Interviewer: The target is a core-binding (CB) domain-containing protein from Streptomyces rapamycinicus: MGPGLALSVFVTALSEKWPVLERHERAAEWLQIGLDLGRAPRTIDAYARGLSEFLLACERDGIDPEGANRSHVASFVGELRTQLPLPVR

The starting design is an antibody Fv, numbered sequentially along each chain: VH: EVKLVESGGGLVQPGGSLKLSCATSGFTFSKAILYWVRQNSEKRLEWVAFINNKASYIFYADIVKGRFTISRDNAKNTLYLQMSRLKSEDTAMYYCTRQEVRITDEDVQIVGFSDWGQGTLVTVSA VL: DIQMTQTTSSLSASLGDRVTISCRASQDIRKYLNWYQQKPDGTVKLLIFYTSKLYSGVPSRFSGSGSGTDYSLTISNLEQEDIATYFCQQYYGDTWTFGGGTKLEIL

The two are predicted to dock like this:
């Protein structure tokens, strides 16, 4: 199932600064959840940067980020267990 | 000044086809997020179709899927809606709309339908 | 789909009055709610986005509030130009839906 309207608009807007996010909809969805939960724009921007760096590294190394274990993803972008759900496959 | 001007509406029999156009100016069309929204005779507003800047995301309301096609021509700054197999319930004023979106580290502005055309009337009647 | 309900379909007020128009969502929409004004000639304008943010060029006598499922638009110091129908619209879900509208008449 592809994204709905809200996520598609969000990805469209984010991909101007963070192009890799258009190729990784689950990561973009995780960022949208953070925004929906009331995270500050500065926090969303920092998370987008961290996720983009992680995803670019995955693409460079031929690693499927949806196959990466959860502790690896949490470590790369910071631990969010108390504030936001970790990305799920 | 942002302008959106719809055209191509008219009277069509059930089962017929019609192509709407939305000519635009006053903004960078190739970066715009665009929609068709319609208003029926009972004055209810319904989102109909969505197309993003690169046409990489395209969505339709369930009631028009398979019958309507949204498209854009960035060289002509024009949005289109091809309507086929028209039904009486498709009778409505059809509006072309633009959405403003800005996401920065200081602000997130995901706005709704920020700019609207005047509409073009489609009447489906035997 | 998320249903949006504007229970009051029509409302009359006097110049200078303060009026409040209500909008209810069938589920929590996390403040992703817009308000539109449609003039009698059919012209539609965005007034408020994200519950309470005033769109550019909109007079400050318009304001919005709400959270969860309950939202409202308040118009202070009504002017003749405020004769219009007002629609709420959610943009939280996978599809976007409008309330049925509230027609405002000034006596």
């Amino acid at each position: 199932m592809g994204p709905g309207l809200a996520l598609s608009v969000f990805v469209t807007a984010l991909s101007e600064k963070w192009p890799v996010l258009e190729r990784h909809e689950r990561a973009a969805e995780w960022l949208q959840i953070g925004l929906d939960l009331g995270r500050a724009p500065r926090t969303i921007d920092a998370y987008a940067r961290g996720l983009s760096e992680f995803l670019l590294a995955c693409e460079r190394d031929g690693i499927d980020p949806e196959g990466a274990n959860r502790s690896h993803v949490a470590s790369f972008v910071g631990e969010l267990r108390t504030q936001l759900p970790l990305p799920v496959r | 000044e942002v302008k959106l001007v719809e055209s191509g509406g008219g009277l069509v029999q059930p089962g017929g086809s019609l192509k709407l156009s939305c000519a635009t100016s006053g903004f960078t069309f190739s970066k715009a997020i665009l929609y068709w929204v319609r208003q029926n005779s009972e004055k209810r507003l319904e989102w109909v179709a969505f197309i993003n800047n690169k046409a990489s995301y395209i969505f339709y309301a369930d009631i028009v899927k398979g019958r309507f096609t949204i498209s854009r021509d960035n060289a002509k700054n024009t949005l289109y809606l091809q309507m086929s197999r028209l039904k009486s319930e498709d009778t409505a004023m059809y509006y072309c709309t633009r959405q403003e979106v800005r996401i920065t580290d200081e602000d997130v502005q995901i706005v709704g339908f920020s700019d609207w055309g005047q509409g073009t009337l489609v009447t489906v009647s035997a | 789909d998320i249903q949006m309900t504007q229970t009051t379909s029509s409302l009359s007020a006097s110049l200078g009055d303060r009026v409040t128009i209500s909008c209810r969502a069938s589920q929590d929409i996390r403040k992703y709610l817009n308000w539109y004004q449609q003039k009698p000639d059919g012209t539609v304008k965005l007034l408020i986005f994200y519950t309470s943010k005033l769109y550019s060029g909109v007079p400050s006598r318009f304001s919005g509030s709400g959270s969860g499922t309950d939202y409202s638009l308040t118009i202070s110091n009504l002017e003749q130009e405020d004769i219009a129908t007002y629609f709420c619209q959610q943009y939280y879900g996978d599809t976007w839906t409008f309330g049925g509208g509230t027609k405002l008449e000034i006596l």

How does it sit?

Designer: Heavy-chain Trp47, Phe50, Tyr57 and Phe59 and light-chain Trp96 gather around the target's first helix, near Leu5, Ser8 and Val9. CDR-H3 reaches past target Ala13 toward Asp45, while CDR-L1 meets target Asp36. All structures and outcomes here are model predictions, untested by experiment.

Interviewer: What does heavy-chain Val101Tyr with light-chain Lys in place of Arg, Arg30Lys, do?

Designer: Val101 rests on target Ala13; Arg30 touches target Leu37 and hydrogen-bonds to the Asp36 backbone. Computed binding goes up, making this the best design so far. Tyr101 keeps Ala13 and hydrogen-bonds to target Glu16, while Lys30 only grazes Asp36. Heavy-chain Asp105 also gains a salt bridge with target Lys17. Tyrosine's reach plausibly helps, though neither substitution is isolated.

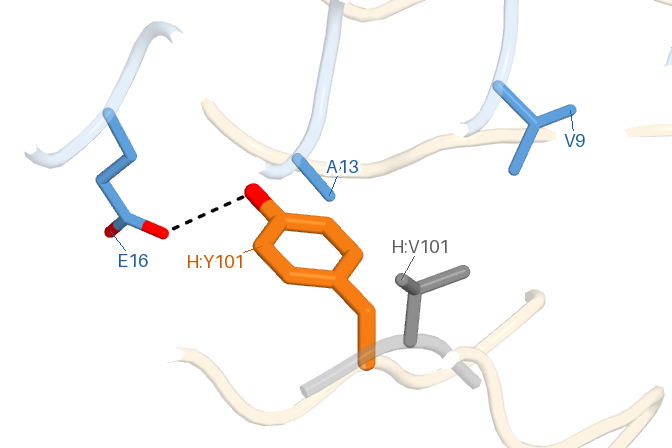
Heavy-chain Val101Tyr near target Ala13 and Glu16, with the old side chain gray, the new orange and target residues blue. Only one of the repeated predictions is pictured each time, with dashes for its possible hydrogen bonds; a bond that most other predictions lack is treated as absent in the text.

Interviewer: Building on that, heavy-chain Thr104Gln/Val108Ile?

Designer: Thr104 skims target Lys17 and Asp45, and Val108 a hydrophobic patch around target Leu14. The pair underperforms in silico. Ile108 settles against target Ala13 and Leu14, but Gln104 finds no lasting partner and the Lys17 salt bridge disappears, perhaps outweighing the added packing.

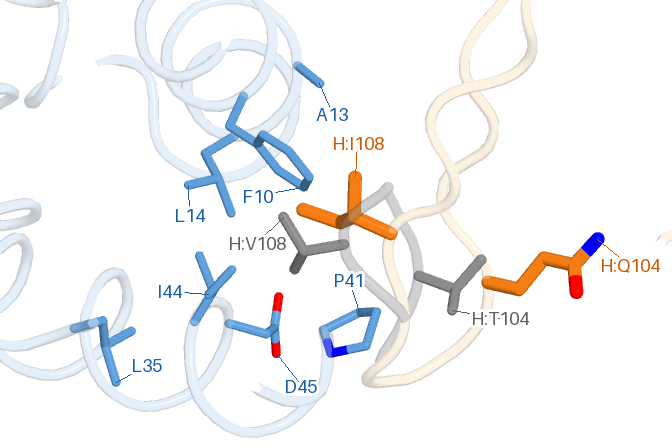
Heavy-chain Thr104Gln/Val108Ile with target Ala13, Leu14 and Asp45.

Interviewer: And heavy-chain Phe59Val with light-chain Gly93Asp?

Designer: Phe59 covers target Pro3, Gly4, Leu5 and Ser8; Gly93 brushes target Ala6. Computed binding goes down sharply. No reliable pose emerges, so lost coverage or crowding where the glycine was are only guesses.

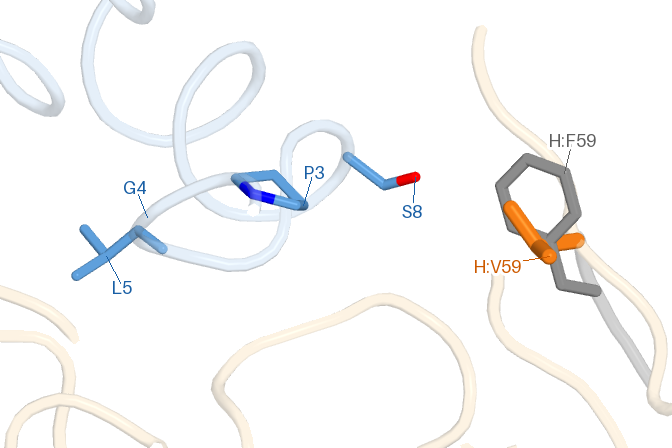
Heavy-chain Phe59Val with target Pro3, Gly4, Leu5 and Ser8.

Interviewer: What about heavy-chain Asn52Gln/Asp105Glu?

Designer: Asn52 hydrogen-bonds to target Thr12; Asp105 pairs with target Lys17, near the like-charged Asp45. This variant is predicted to bind more weakly. Gln52 keeps its bond, but Glu105 loses the salt bridge, suggesting the longer acid fits poorly.

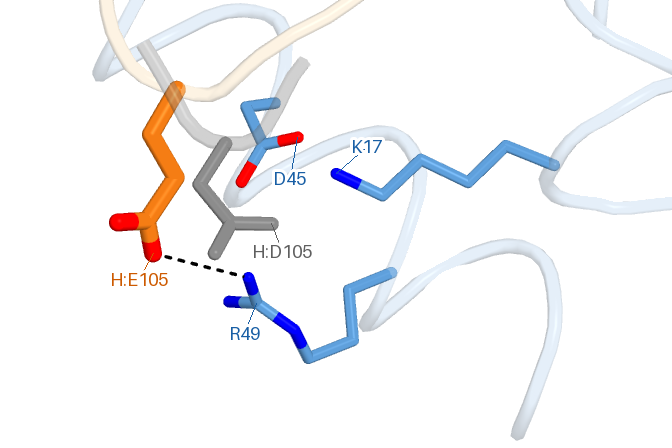
Heavy-chain Asp105Glu with target Lys17, Asp45 and Arg49.

Interviewer: Heavy-chain Tyr35Phe/Tyr57Asn/Phe59Trp with light-chain Gly93Arg?

Designer: Tyr57 lies against target Pro3, Ser8 and Val11 and hydrogen-bonds to Glu25. Phe59 covers the helix's start, which Tyr35 and Gly93 only brush. The calculation strongly disfavors this set. The pose shifts: Asn57 merely grazes Ser8, Trp59 keeps only Pro3, and heavy-chain Trp47 and Phe50 leave target Leu5. Disrupting the aromatic cluster is the likely cost.

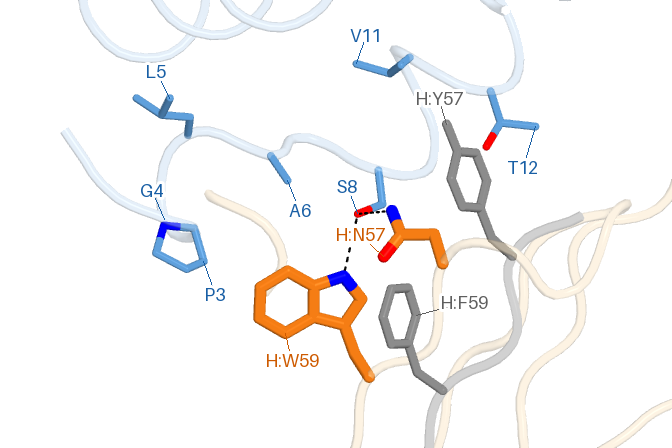
Heavy-chain Tyr57Asn/Phe59Trp with target Pro3, Leu5, Ser8 and Val11.

Interviewer: How does heavy-chain Ile103Phe/Asp105Glu fare?

Designer: Ile103 sits against target Ala13, Leu14 and Lys17, the partner of Asp105. Computed binding goes down. Phe103 contacts target Leu14 and Ile44, while Glu105 bonds to the target Arg42 backbone but presses against Asp45, where repulsion may hurt.

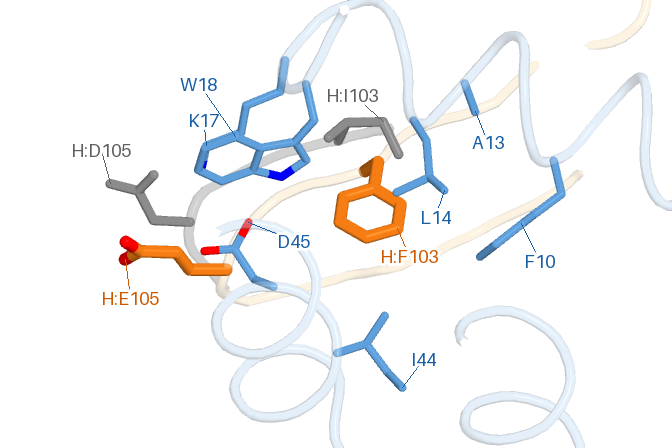
Heavy-chain Ile103Phe/Asp105Glu with target Leu14, Lys17, Ile44 and Asp45.

Interviewer: And heavy-chain Ile103Leu/Asp107Asn?

Designer: Ile103 starts with those same contacts, and Asp107 just reaches target Pro41. The variant underperforms in silico. Asn107 stays peripheral, but Leu103 lets go of target Lys17 and that salt bridge breaks, so side-chain branching may matter.

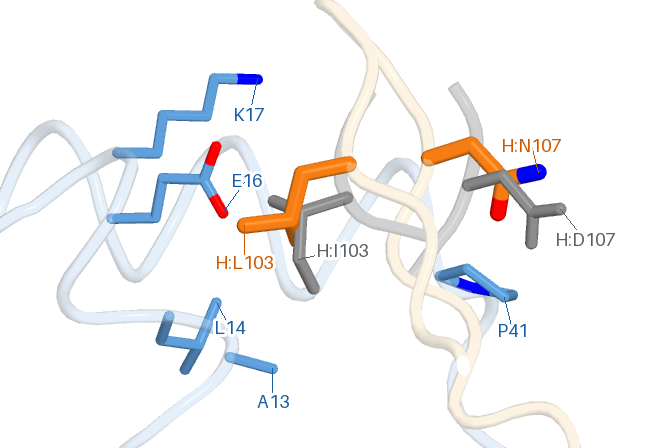
Heavy-chain Ile103Leu/Asp107Asn with target Leu14, Lys17 and Pro41.

Interviewer: Heavy-chain Tyr35Gln with light-chain Tyr92Ser?

Designer: Tyr35 lightly touches target Leu5 and Val9, and Tyr92 target Ala6 and Asp36. The pair is disfavored by the calculation. Neither replacement holds a contact, and CDR-H2 loses its bonds to target Glu22 and Glu25. These rings may support the interface indirectly.

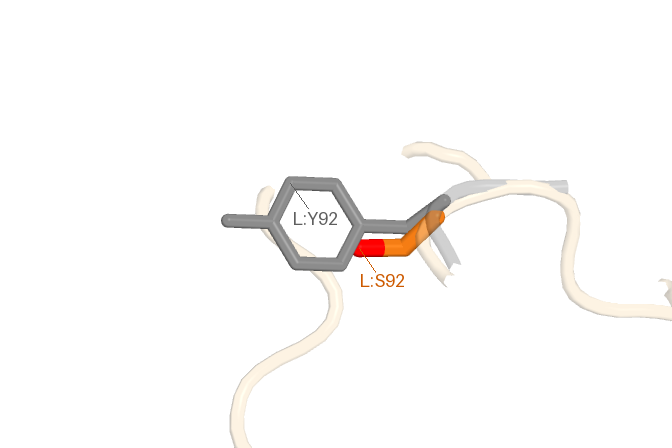
Light-chain Tyr92Ser, with the old binder laid onto the new pose and no target residue close enough to draw.

Interviewer: What happens with heavy-chain Tyr57Arg/Tyr101Val?

Designer: The tyrosines hydrogen-bond to target Glu25 and Glu16, respectively. The variant is predicted to bind far more weakly. Arg57 forms a salt bridge with Glu25 but leaves target Pro3, Val101 loses Glu16, and the bridges to target Glu22 and Lys17 vanish. The new charge pair apparently cannot compensate.

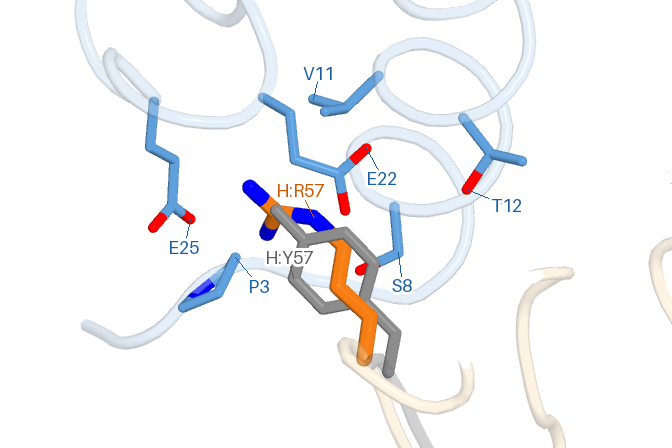
Heavy-chain Tyr57Arg with target Pro3, Val11 and Glu25.

Interviewer: And heavy-chain Tyr57Ile/Asp105Glu?

Designer: Tyr57 spans target Pro3, Ser8, Val11 and Glu25; Asp105 pairs with target Lys17. Computed binding goes down steeply. Ile57 scarcely reaches Ser8, and Glu105 has a backbone hydrogen bond to Lys17 instead of a salt bridge. Both losses probably contribute.

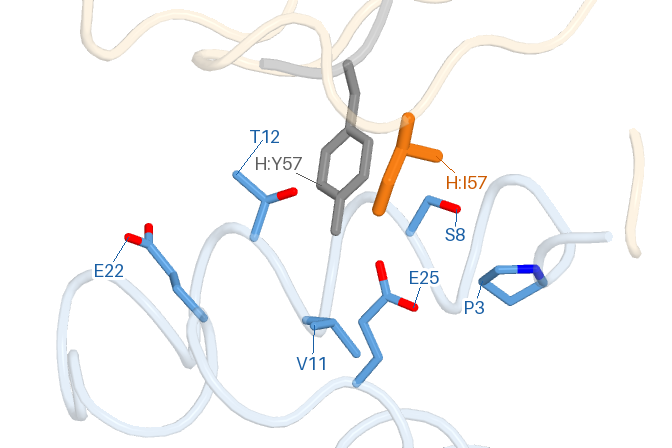
Heavy-chain Tyr57Ile with target Ser8, Val11 and Glu25.

Interviewer: Heavy-chain Ile33Met/Tyr101Arg with light-chain Gly93Val/Asp94Thr?

Designer: Ile33 rests on target Thr12 and Tyr101 on target Ala13 and Glu16; the light-chain pair skims target Gly4 through Ala6. This trial underperforms badly in silico. Without a dependable pose, contacts cannot explain why.

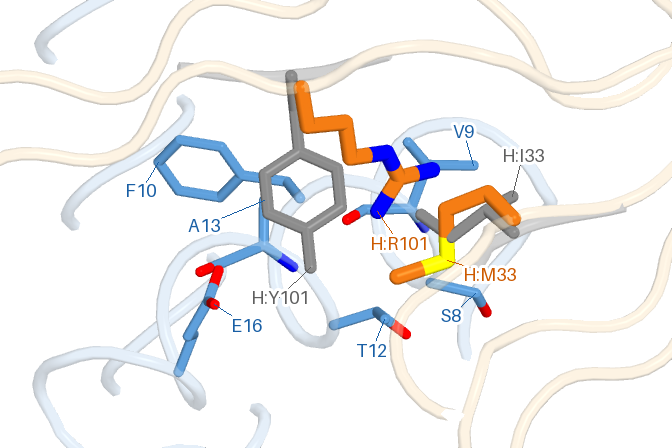
Heavy-chain Ile33Met/Tyr101Arg laid onto the earlier pose, near target Thr12, Ala13 and Glu16.

Interviewer: What about light-chain Lys30Arg/Tyr32Arg?

Designer: Lys30 grazes target Asp36, and Tyr32 hydrogen-bonds to it. Computed binding is about unchanged, so the best design so far stays. Arg30 bonds to the Asp36 backbone and Arg32 forms a salt bridge with its side chain, perhaps an even trade for the ring's contacts.

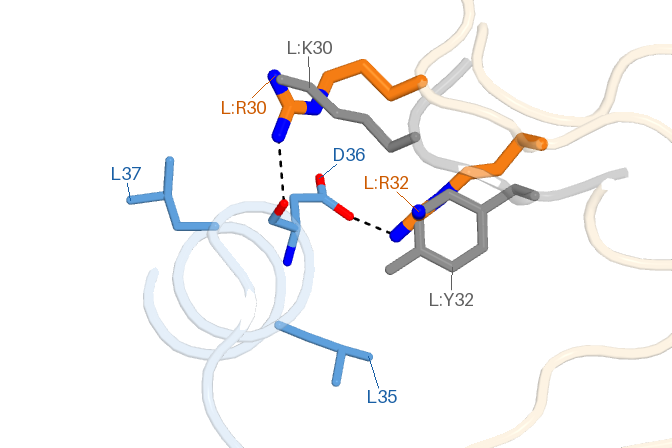
Light-chain Lys30Arg/Tyr32Arg with target Leu35, Asp36 and Leu37.

Interviewer: Heavy-chain Phe50Val/Thr104Ile?

Designer: Phe50 covers target Leu5, Ser8 and Val9, whereas Thr104 only skims target Lys17 and Asp45. The pair is heavily disfavored by the calculation. Its pose is uncertain, though shrinking a central ring could leave a hydrophobic gap.

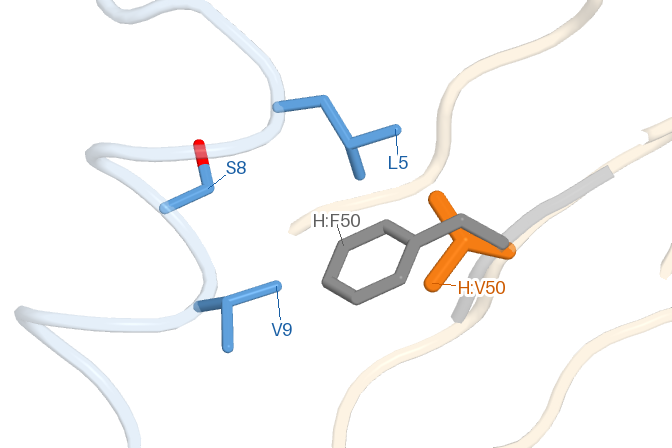
Heavy-chain Phe50Val laid onto the earlier pose, near target Leu5, Ser8 and Val9.

Interviewer: And heavy-chain Asp105Glu/Ile110Val?

Designer: Asp105 pairs with target Lys17, and Ile110 leans on target Val9. The variant is predicted to bind much more weakly. Val110 still meets Val9, while Glu105 trades the salt bridge for a backbone hydrogen bond. These modest changes don't fully explain so large a drop.

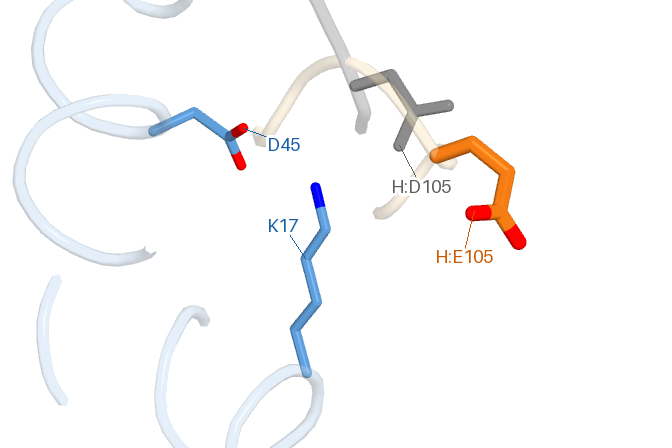
Heavy-chain Asp105Glu with target Lys17 and Asp45.

Interviewer: How about heavy-chain Tyr101Arg/Ile103Leu?

Designer: Together the old residues cover target Ala13, Leu14, Glu16 and Lys17. Computed binding goes down a long way, and no trustworthy pose remains. Arginine might seem suited to Glu16, but both trials containing Arg101 fare poorly, hinting that the ring's packing matters.

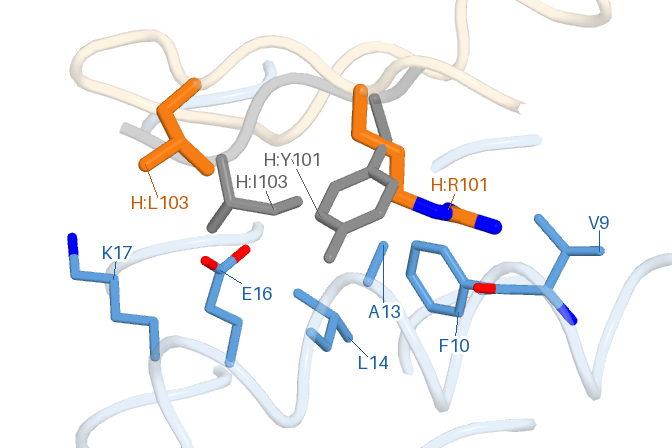
Heavy-chain Tyr101Arg/Ile103Leu laid onto the earlier pose, near target Ala13, Glu16 and Lys17.

Interviewer: Heavy-chain Tyr57Phe/Asp107Pro with light-chain Lys30Ser/Trp96Tyr?

Designer: Tyr57 bonds to target Glu25, Asp107 and Lys30 graze target Pro41 and Asp36 respectively, and Trp96 covers target Leu5 and Val9. This set outperforms in silico and becomes the best design so far. Phe57 gives up Glu25 but retains target Pro3, Ser8 and Val11, suggesting the ring matters more than the hydroxyl. Pro107 nestles against target Pro41, Arg42 and Asp45; it may stiffen the loop while removing a charge near that acid. Ser30 brushes target Arg39, and Tyr96 meets target Leu5 and Ala6. The Lys17 salt bridge is lost, so it appears dispensable here. No substitution can take sole credit.

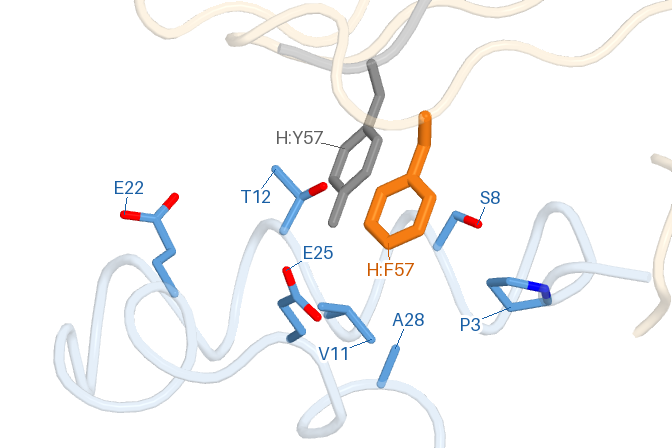
Heavy-chain Tyr57Phe with target Pro3, Ser8, Val11 and Glu25.

Interviewer: From there, heavy-chain Ser56Arg/Phe59Leu?

Designer: Ser56 now has no stable contact, and Phe59 covers target Gly4, Leu5 and Ser8. The variant is predicted to bind more tightly, and both substitutions are kept. Leu59 retains Gly4 and Leu5. Arg56 hovers near target Glu22 and Glu25, where its positive charge may help, although contact is faint.

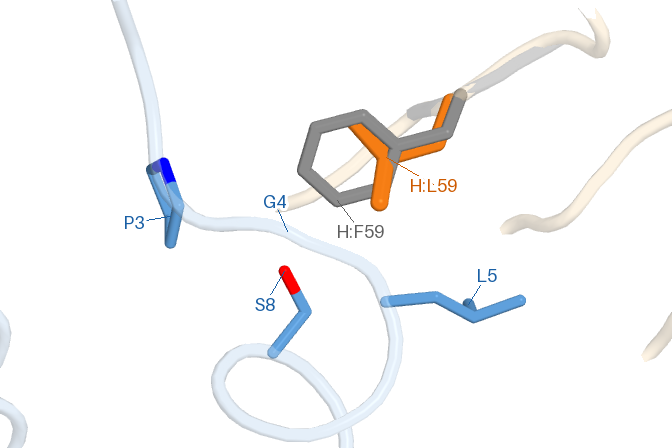
Heavy-chain Phe59Leu with target Gly4, Leu5 and Ser8.

Interviewer: Which design is best overall?

Designer: That one, predicted to bind far more tightly than the start, with a confidently modelled interface. It carries heavy-chain Ser56Arg/Tyr57Phe/Phe59Leu/Val101Tyr/Asp107Pro and light-chain Arg30Ser/Trp96Tyr: VH: EVKLVESGGGLVQPGGSLKLSCATSGFTFSKAILYWVRQNSEKRLEWVAFINNKARFILYADIVKGRFTISRDNAKNTLYLQMSRLKSEDTAMYYCTRQEYRITDEPVQIVGFSDWGQGTLVTVSA VL: DIQMTQTTSSLSASLGDRVTISCRASQDISKYLNWYQQKPDGTVKLLIFYTSKLYSGVPSRFSGSGSGTDYSLTISNLEQEDIATYFCQQYYGDTYTFGGGTKLEIL

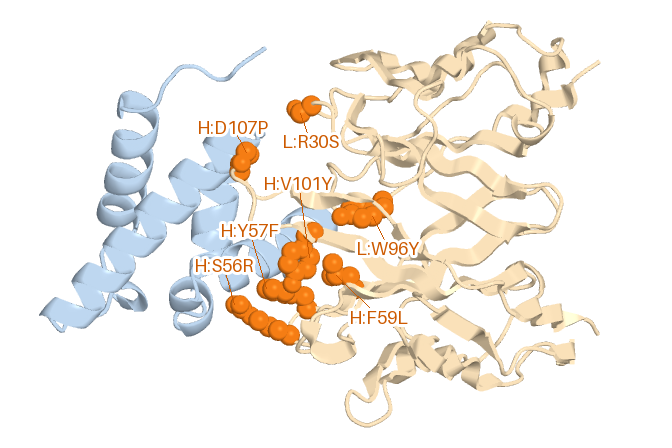
The final complex, target pale blue and binder pale orange, with side chains that differ from the start as orange spheres.

Interviewer: What does this target want from a binder?

Designer: The predictions favor hydrophobic cover from target Pro3 to Val11: rings at heavy-chain 47, 50 and 57 and light-chain 96, with leucine sufficient at heavy-chain 59. Polar anchors join heavy-chain Asn52, Lys54 and Tyr101 to target Thr12, Glu22 and Glu16, respectively. In CDR-H3 they also favor Ile103 against target Lys17, the shorter acid at 105, and Pro107 against target Pro41.

They disfavor variants that remove the rings at heavy-chain 50, 57 or 101, lengthen heavy-chain Asp105, reshape heavy-chain Ile103, or add a side chain at light-chain Gly93, whose backbone ends up bonded to target Ala6. Because the substitutions come in groups, each preference remains an inference.